Side-chain changes in a nanobody against a Eubacteriales nuclease-domain protein

The target was the Phage-Barnase-EndoU-ColicinE5/D-RelE like nuclease 3 domain-containing protein from Eubacteriales.

Target sequence: MIDKYKAYKKVGVINAEAATKLGFEFYGDVYASPGVLRHIIRRHGKQLTRNIKDNLTIIIERIICSPDYIGMNRRKTEIGAIELVKKIDSYIMLVLEFDTQNRYLYVASMYPVTKSKMKNKLYSGSIKEAV

Starting nanobody, numbered sequentially along the chain: QGQLVESGGGLVQPGGSLRLSCADAGDISRFLAPAWYRQAPGKERELVARISIQGRTNYADFVKGRFTISRDNAKSTLYLQMNSLKPEDTAMYYCARKRGLFISSPFRYWGQGTRVTVSA

Structure prediction before any mutation:
Amino acid sequence: MIDKYKAYKKVGVINAEAATKLGFEFYGDVYASPGVLRHIIRRHGKQLTRNIKDNLTIIIERIICSPDYIGMNRRKTEIGAIELVKKIDSYIMLVLEFDTQNRYLYVASMYPVTKSKMKNKLYSGSIKEAV
Amino acid sequence: QGQLVESGGGLVQPGGSLRLSCADAGDISRFLAPAWYRQAPGKERELVARISIQGRTNYADFVKGRFTISRDNAKSTLYLQMNSLKPEDTAMYYCARKRGLFISSPFRYWGQGTRVTVSA
Repeated sequence: MIDKYKAYKKVGVINAEAATKLGFEFYGDVYASPGVLRHIIRRHGKQLTRNIKDNLTIIIERIICSPDYIGMNRRKTEIGAIELVKKIDSYIMLVLEFDTQNRYLYVASMYPVTKSKMKNKLYSGSIKEAV
Repeated sequence: QGQLVESGGGLVQPGGSLRLSCADAGDISRFLAPAWYRQAPGKERELVARISIQGRTNYADFVKGRFTISRDNAKSTLYLQMNSLKPEDTAMYYCARKRGLFISSPFRYWGQGTRVTVSA
């Protein structure tokens, strides 16, 4: 166990059954750094409701626990990224990435997506209903 | 590029054993879901075994408990222990690995293969 992410907070788990249903090769704990939380507010805060901004960690945990939509994105990294979407005040996209060297999942970003973008993603098949 | 190198193939009698190795000269952490495939003359390449980054294994039905896939991350090596070999196991055996985290991710890196011949 390396200590480079000892400041990281566990924000959820992708269990083996969920990984199988989602088509992931990996299951396990999901972490978020303090820096990513500040980055989400700085980058996307004007587009997020106060409810979401005030409860960022809880919202992240809820999305991981019970997403409404799931998908993958291969454009950002060689490994790919997991996309989880939940309708809260709006459709909220949570992006998870995998650190191959240290073998853990981490929150890379969170931001709202429009109904139009959701329709496009569903039509293209890049996301699907979780259940 | 051609950084996956298989070894351990050869000629063996029915009932014999071979241990195949696949070395990746690059970073072993990129063995996210490596696999062994085989191709007999005149047939399509078929999955033999795969192992996830977390050690979950999946075997083709024809293996029937005779083969075991394993990995040694410290040595950057993937193995296939082949026991109770049969003439129908005669094929070129290939190591492959994925770039992606998903079961549906394509295997994009392949070795040149190692020949296994099981002669009756």

All structures and binding outcomes were computed rather than measured.

The first mutant changed the binder's S to Y at position 52, R to N at 56, L to N at 101 and I to S at 103. In CDR2, S52 had grazed target E25, and R56 had contacted target E25 and Y27. In CDR3, L101 had rested against target I79, I82 and F98, and I103 against target G23. With these changes, the binder was predicted to bind far less tightly. No reliable complex emerged, but polar asparagine probably suited the greasy site around position 101 poorly.

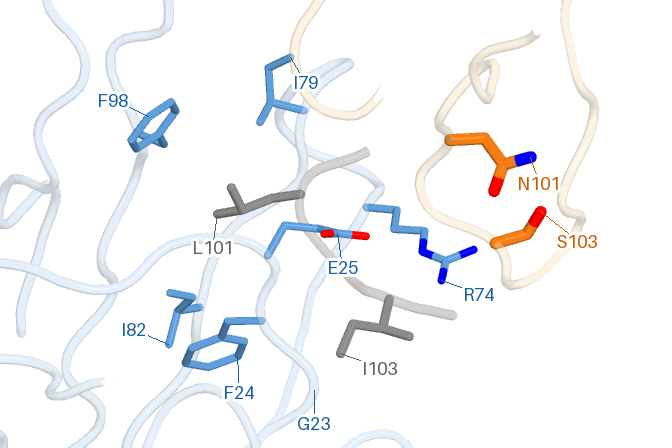
Changes at binder positions 101 (L to N) and 103 (I to S) on the parent pose, old side chains gray and new orange, with target G23, F24, E25, R74, I79, I82 and F98 blue. In every panel, a dashed line is a polar contact in that particular model; the text goes by what most predictions agree on, which may be fewer bonds.

Next came R to G at position 56, R to L at 99, S to D at 104 and P to Y at 106. R56 had touched target E25 and Y27, R99 had salt-bridged target E78, and S104 had hydrogen-bonded target R74, which P106 brushed. Predicted affinity declined steeply from the starting sequence. The pose was uncertain, though removing arginines beside target glutamates may have cost attraction.

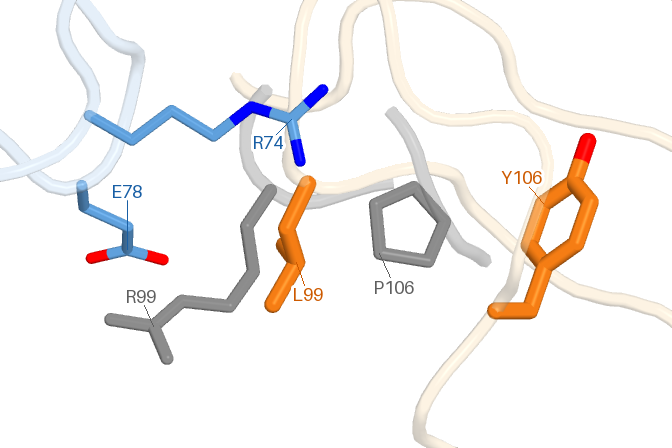
R to L at 99 and P to Y at 106 on the parent pose, with target R74 and E78.

Another mutant combined I to Y at position 53, which had contacted target F26, F98 and R103, with R to W at 99, the partner of target E78. This sequence was predicted to bind more loosely. It could not be placed confidently; either ring may have been too bulky.

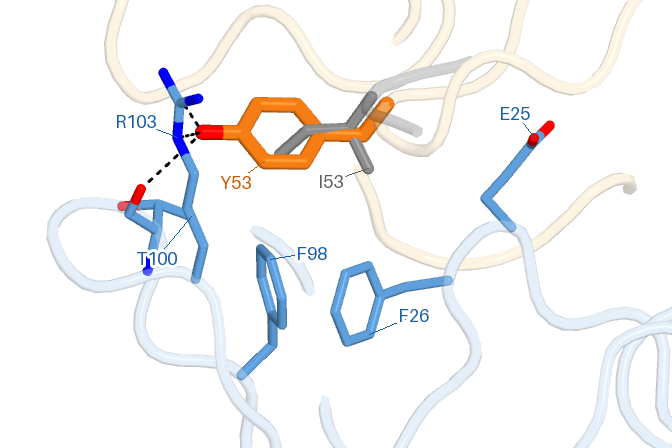
I to Y at 53, with target E25, F26, F98, T100 and R103.

Q to N at position 54 was paired with S to D at 105. Q54 had lain against target F26 and Y27, hydrogen-bonding the latter's backbone, and S105 had scarcely reached target R74. With this pair, the binder was expected to bind more tightly, and it became the parent sequence. N54 kept those contacts, while D105 formed a salt bridge with target R74, a plausible but unisolated source of the gain.

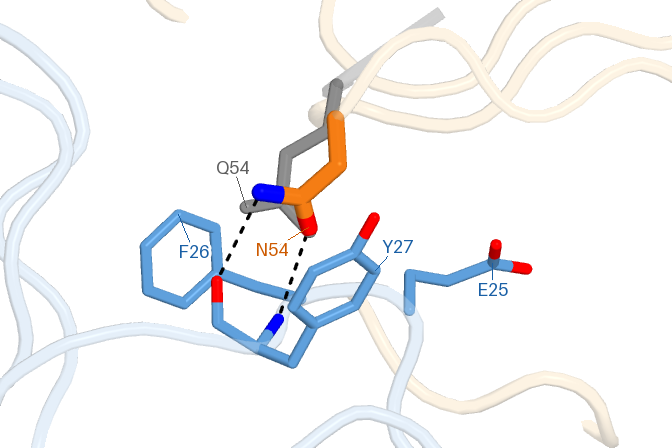
Q to N at 54, with target E25, F26 and Y27.

That parent received P to L at position 34, R to V at 56, L to I at 101 and R to K at 108. P34 and R108 had lacked steady contacts, R56 had touched target Y27, and L101 had leaned on target F24, I79 and F98. Predicted affinity improved greatly, and all four changes entered the parent sequence. I101 kept the backbone hydrogen bonds to target E25 and I79 and nestled against target F26, I79, I82 and F98. V56 and K108 made only glancing contact, and L34 no steady one. Hydrophobic fit may have improved, but no single change could be credited.

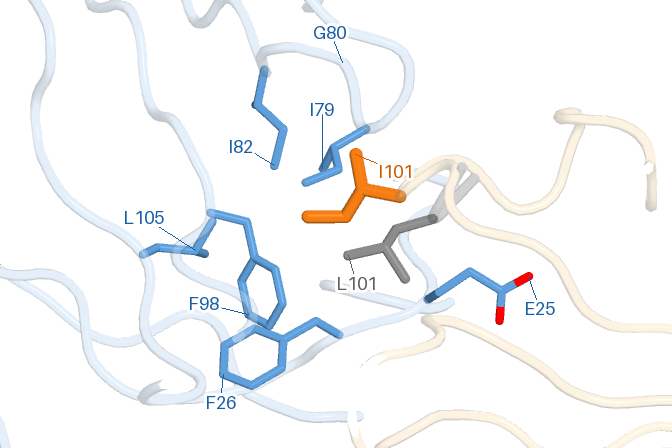
L to I at 101, with target E25, F26, I79, G80, I82, F98 and L105.

The next changes were R to S at position 30, I to N at 53, I to L at 101 and K to S at 108. Both isoleucines had contacted target F26 and F98, while R30 and K108 had grazed target T100 and E78, respectively. The sequence bound far more loosely in the prediction. N53 hydrogen-bonded target R103 but left both target phenylalanines, and L101 lost target F26. A polar bond probably could not replace the hydrophobic contact at 53.

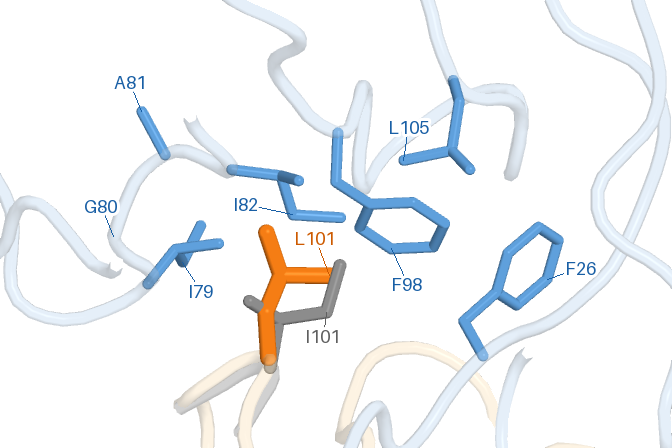
I to L at 101, with target F26, I79, G80, A81, I82, F98 and L105.

L to F at position 32 accompanied Y to N at 109. L32, in CDR1, had touched target E25 and F98, and Y109 had hydrogen-bonded target E78. With these changes, modelled binding was less tight. F32 additionally reached target F26 and I79, but N109 disengaged and binder F102 lost target G80 and A81. The larger ring may have nudged CDR3 aside.

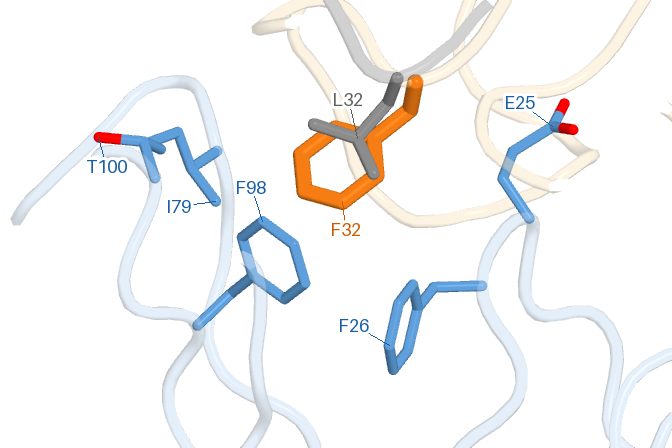
L to F at 32, with target E25, F26, I79, F98 and T100.

Another mutant carried S to P at position 52, I to N at 53, I to L at 101 and I to P at 103. S52 had skimmed target E25, I53 and I101 had shared target F26 and F98, and I103 had paired backbones with target G23. Computed affinity fell sharply, leaving no dependable pose. Proline lacks an amide hydrogen and could have disrupted that pairing.

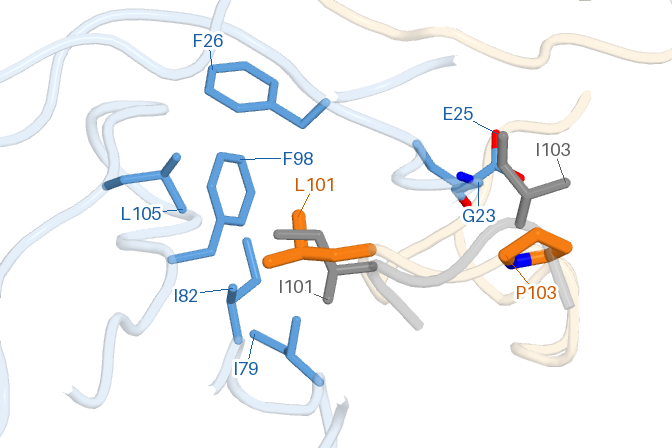
I to L at 101 and I to P at 103, with target G23, E25, F26, I79, I82, F98 and L105.

Then came I to Y at position 53, R to K at 99, I to T at 101 and F to T at 102. The isoleucines had covered target F26 and F98, R99 had touched target E78, and F102 had sat among target F24, M72, G80, A81 and I82. This sequence was predicted to bind much more loosely. Its placement was unresolved, but small, polar threonines probably filled the hydrophobic sites poorly.

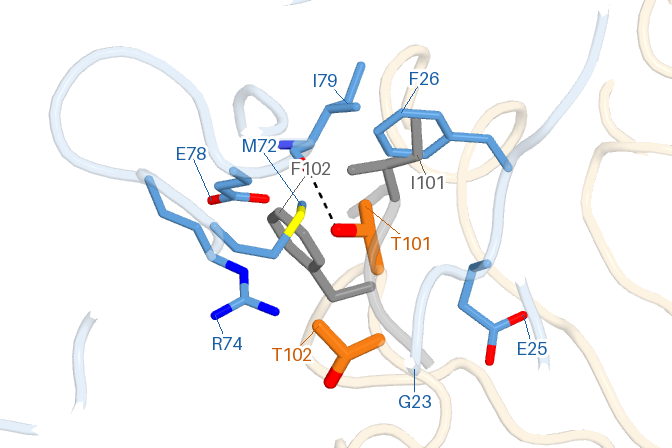
I to T at 101 and F to T at 102, with target G23, E25, F26, M72, R74, E78 and I79.

L to Q at position 32 was tested with S to K at 52. L32 had contacted target E25 and F98, and S52 had just reached that glutamate. With this pair, expected binding was far weaker. Q32 kept target F98, and K52 gained a salt bridge and a hydrogen bond with target E25. However, binder I53 lost target F26 and F98, and N54 its bond to target Y27, suggesting that accommodating lysine displaced CDR2.

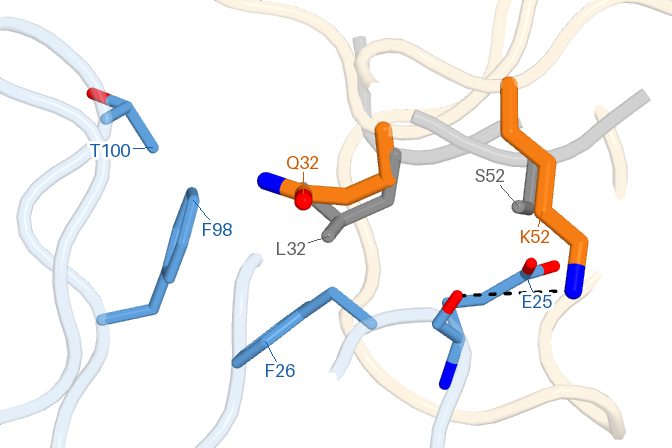
L to Q at 32 and S to K at 52, with target E25, F26, F98 and T100.

A to G at position 33 and K to D at 108 replaced residues lightly touching target E25 and E78, respectively. Predicted affinity dropped far below the parent's. Neither new residue held a steady contact, and binder F102 and Y109 lost some packing. These modest shifts did not explain so large a decline, though added flexibility or charge repulsion might have contributed.

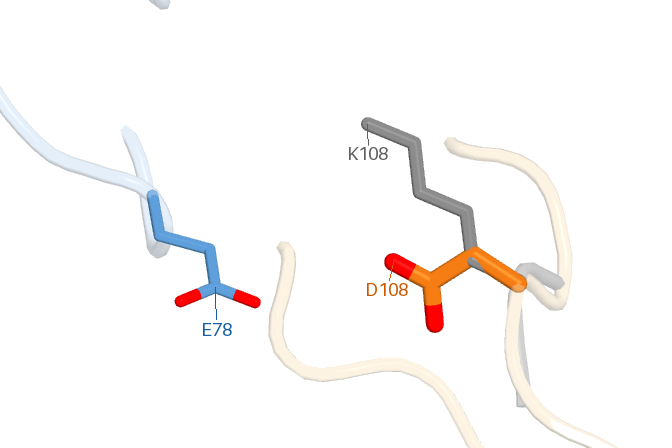
K to D at 108, with target E78.

The following mutant had R to S at position 30, I to F at 53, I to P at 103 and K to S at 108. R30 and K108 had been peripheral, whereas I53 had met target F26, F98 and R103, and I103 had lain along target G23, F24 and E25. The sequence was computed to bind far more loosely. No trustworthy pose resulted; crowding at 53 and backbone distortion at 103 were both possible.

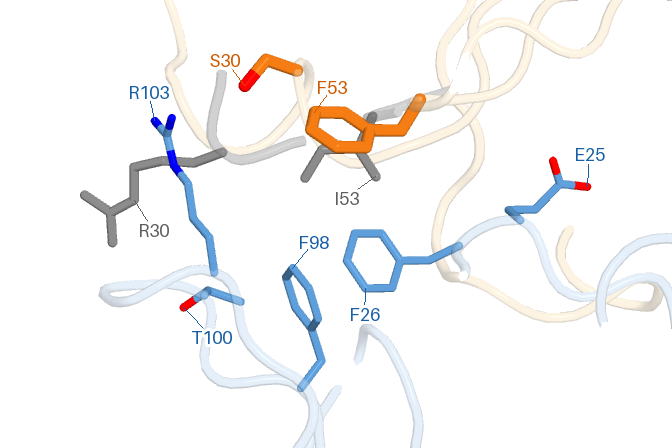
I to F at 53 and R to S at 30, with target E25, F26, F98, T100 and R103.

L to W at position 32, beside target E25 and F98, joined I to T at 103, beside target G23 to E25. With both, the binder was predicted to hold far less tightly. T103 added a hydrogen bond to target G23. W32 bonded the backbone of target I79, while binder I101 lost its own bond there and its contact with target F98. Tryptophan seemed to compete with CDR3 for the same site.

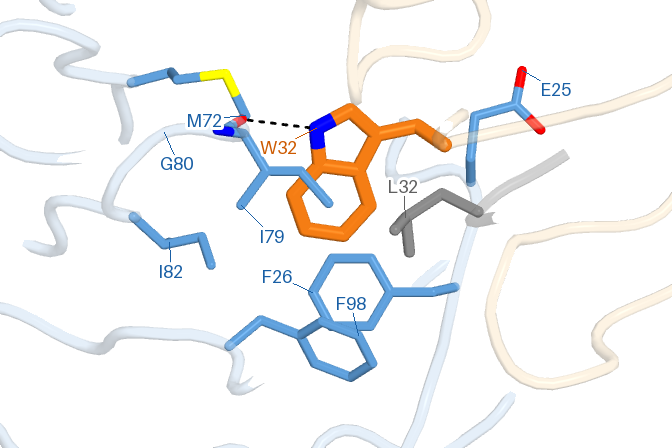
L to W at 32, with target E25, F26, M72, I79, G80, I82 and F98.

S to Y at position 52 came with G to D at 100. Both old residues had grazed target E25, and G100 also target E78 and I79. Modelled affinity declined greatly, and the pose was uncertain. Space may have been limited, and aspartate would have brought negative charge near the target's glutamates.

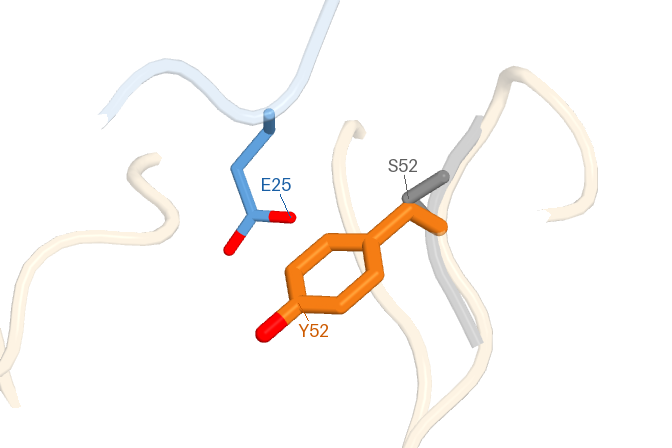
S to Y at 52 on the parent pose, with target E25.

Next were F to Y at position 31, G to D at 55, I to L at 101 and K to P at 108. F31 and G55 had lacked steady contacts, I101 had occupied the hydrophobic site, and K108 had brushed target E78. The sequence was predicted to bind about as tightly, and the parent was retained. L101 kept its backbone bonds but lost target F26, and binder Y109 lost target E78. Those lost contacts therefore seemed dispensable, unless other changes compensated.

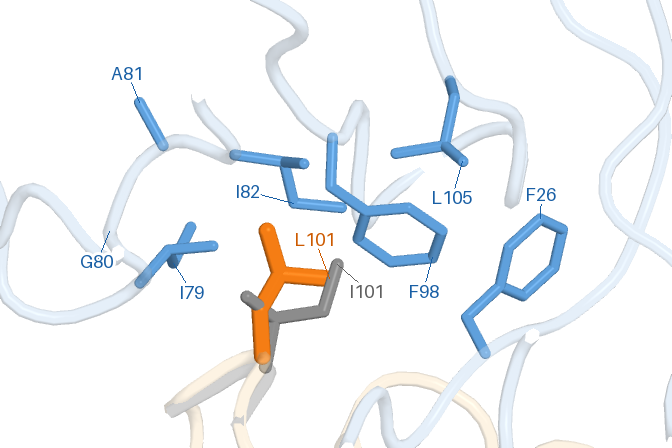
I to L at 101, with target F26, I79, G80, A81, I82, F98 and L105.

R to S at position 99 and D to G at 105 altered the partners of target E78 and R74, respectively. With these changes, predicted binding was much weaker. S99 hydrogen-bonded target E78, but G105 hardly reached target R74. Losing that salt bridge was a likely cause, consistent with the earlier gain, although position 99 may also have mattered.

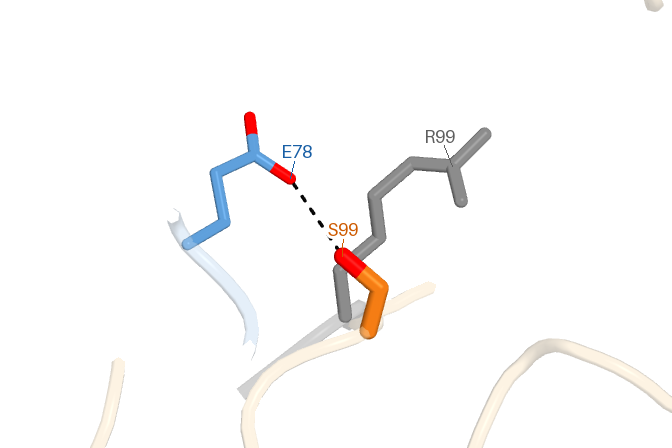
R to S at 99, with target E78.

R to Y at position 50 and K to R at 98 replaced residues that had each salt-bridged target E25. Computed affinity fell far below the parent's. R98 kept a bridge without lysine's close packing, and Y50 only skimmed the glutamate, suggesting that it favored snug, positively charged neighbors.

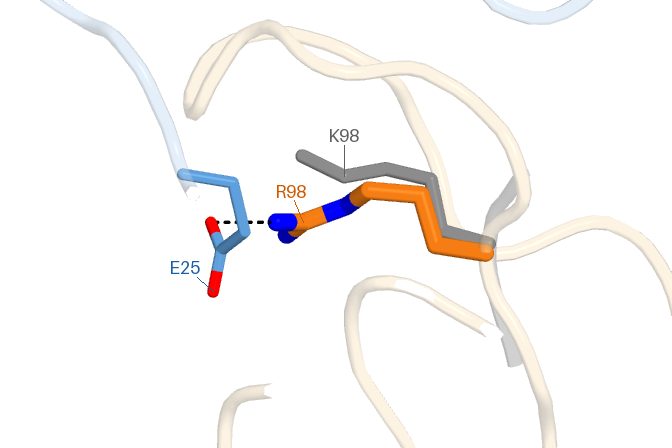
K to R at 98, with target E25.

Another mutant combined R to Q at position 30, L to S at 32, I to T at 101 and S to F at 104. R30 had grazed target T100, L32 and I101 had shared target F98, and S104 had hydrogen-bonded target R74. The sequence was expected to bind far more loosely. No convincing complex formed, perhaps because hydrophobic surface at 32 and 101 and the hydroxyl at 104 were removed together.

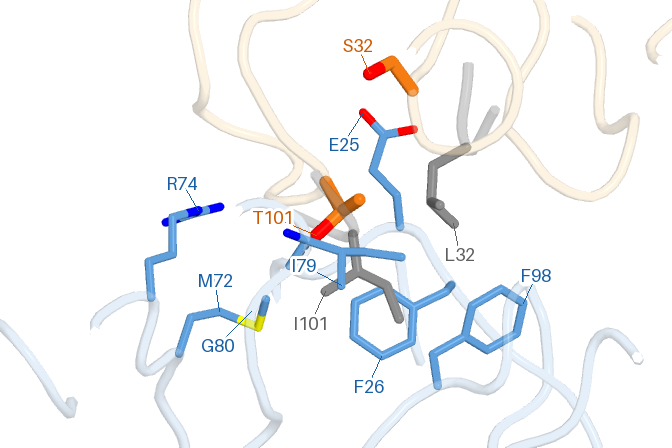
I to T at 101 and L to S at 32, with target E25, F26, M72, R74, I79, G80 and F98.

The best design, predicted to bind far more tightly than the start through a confidently modelled interface, carried the new residues L34, N54, V56, I101, D105 and K108.

Final sequence: QGQLVESGGGLVQPGGSLRLSCADAGDISRFLALAWYRQAPGKERELVARISINGVTNYADFVKGRFTISRDNAKSTLYLQMNSLKPEDTAMYYCARKRGIFISDPFKYWGQGTRVTVSA

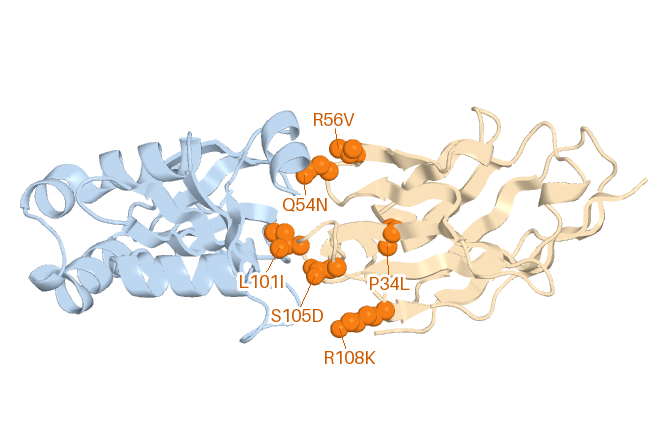
The final complex, target pale blue and binder pale orange, with side chains that differ from the start as orange spheres.

Although every mutant mixed several changes, the predictions favored a recognizable binder. Its CDR3 backbone paired with target G23, E25 and I79, presenting isoleucine or leucine at 101, phenylalanine at 102 and isoleucine at 103. Medium-sized aliphatic residues at binder positions 32 and 53 completed the cover over target F26 and F98, and an amide at 54 bonded the backbone of target Y27. Around this core, the predictions favored complementary partners: binder R50 and K98 for target E25, R99 for target E78, and S104 and D105 for target R74. They disfavored mutants with polar residues in the core, bulky replacements at 32, 52 or 53, proline at 103, or acids at 100 or 108, and new polar bonds gained at the expense of core packing.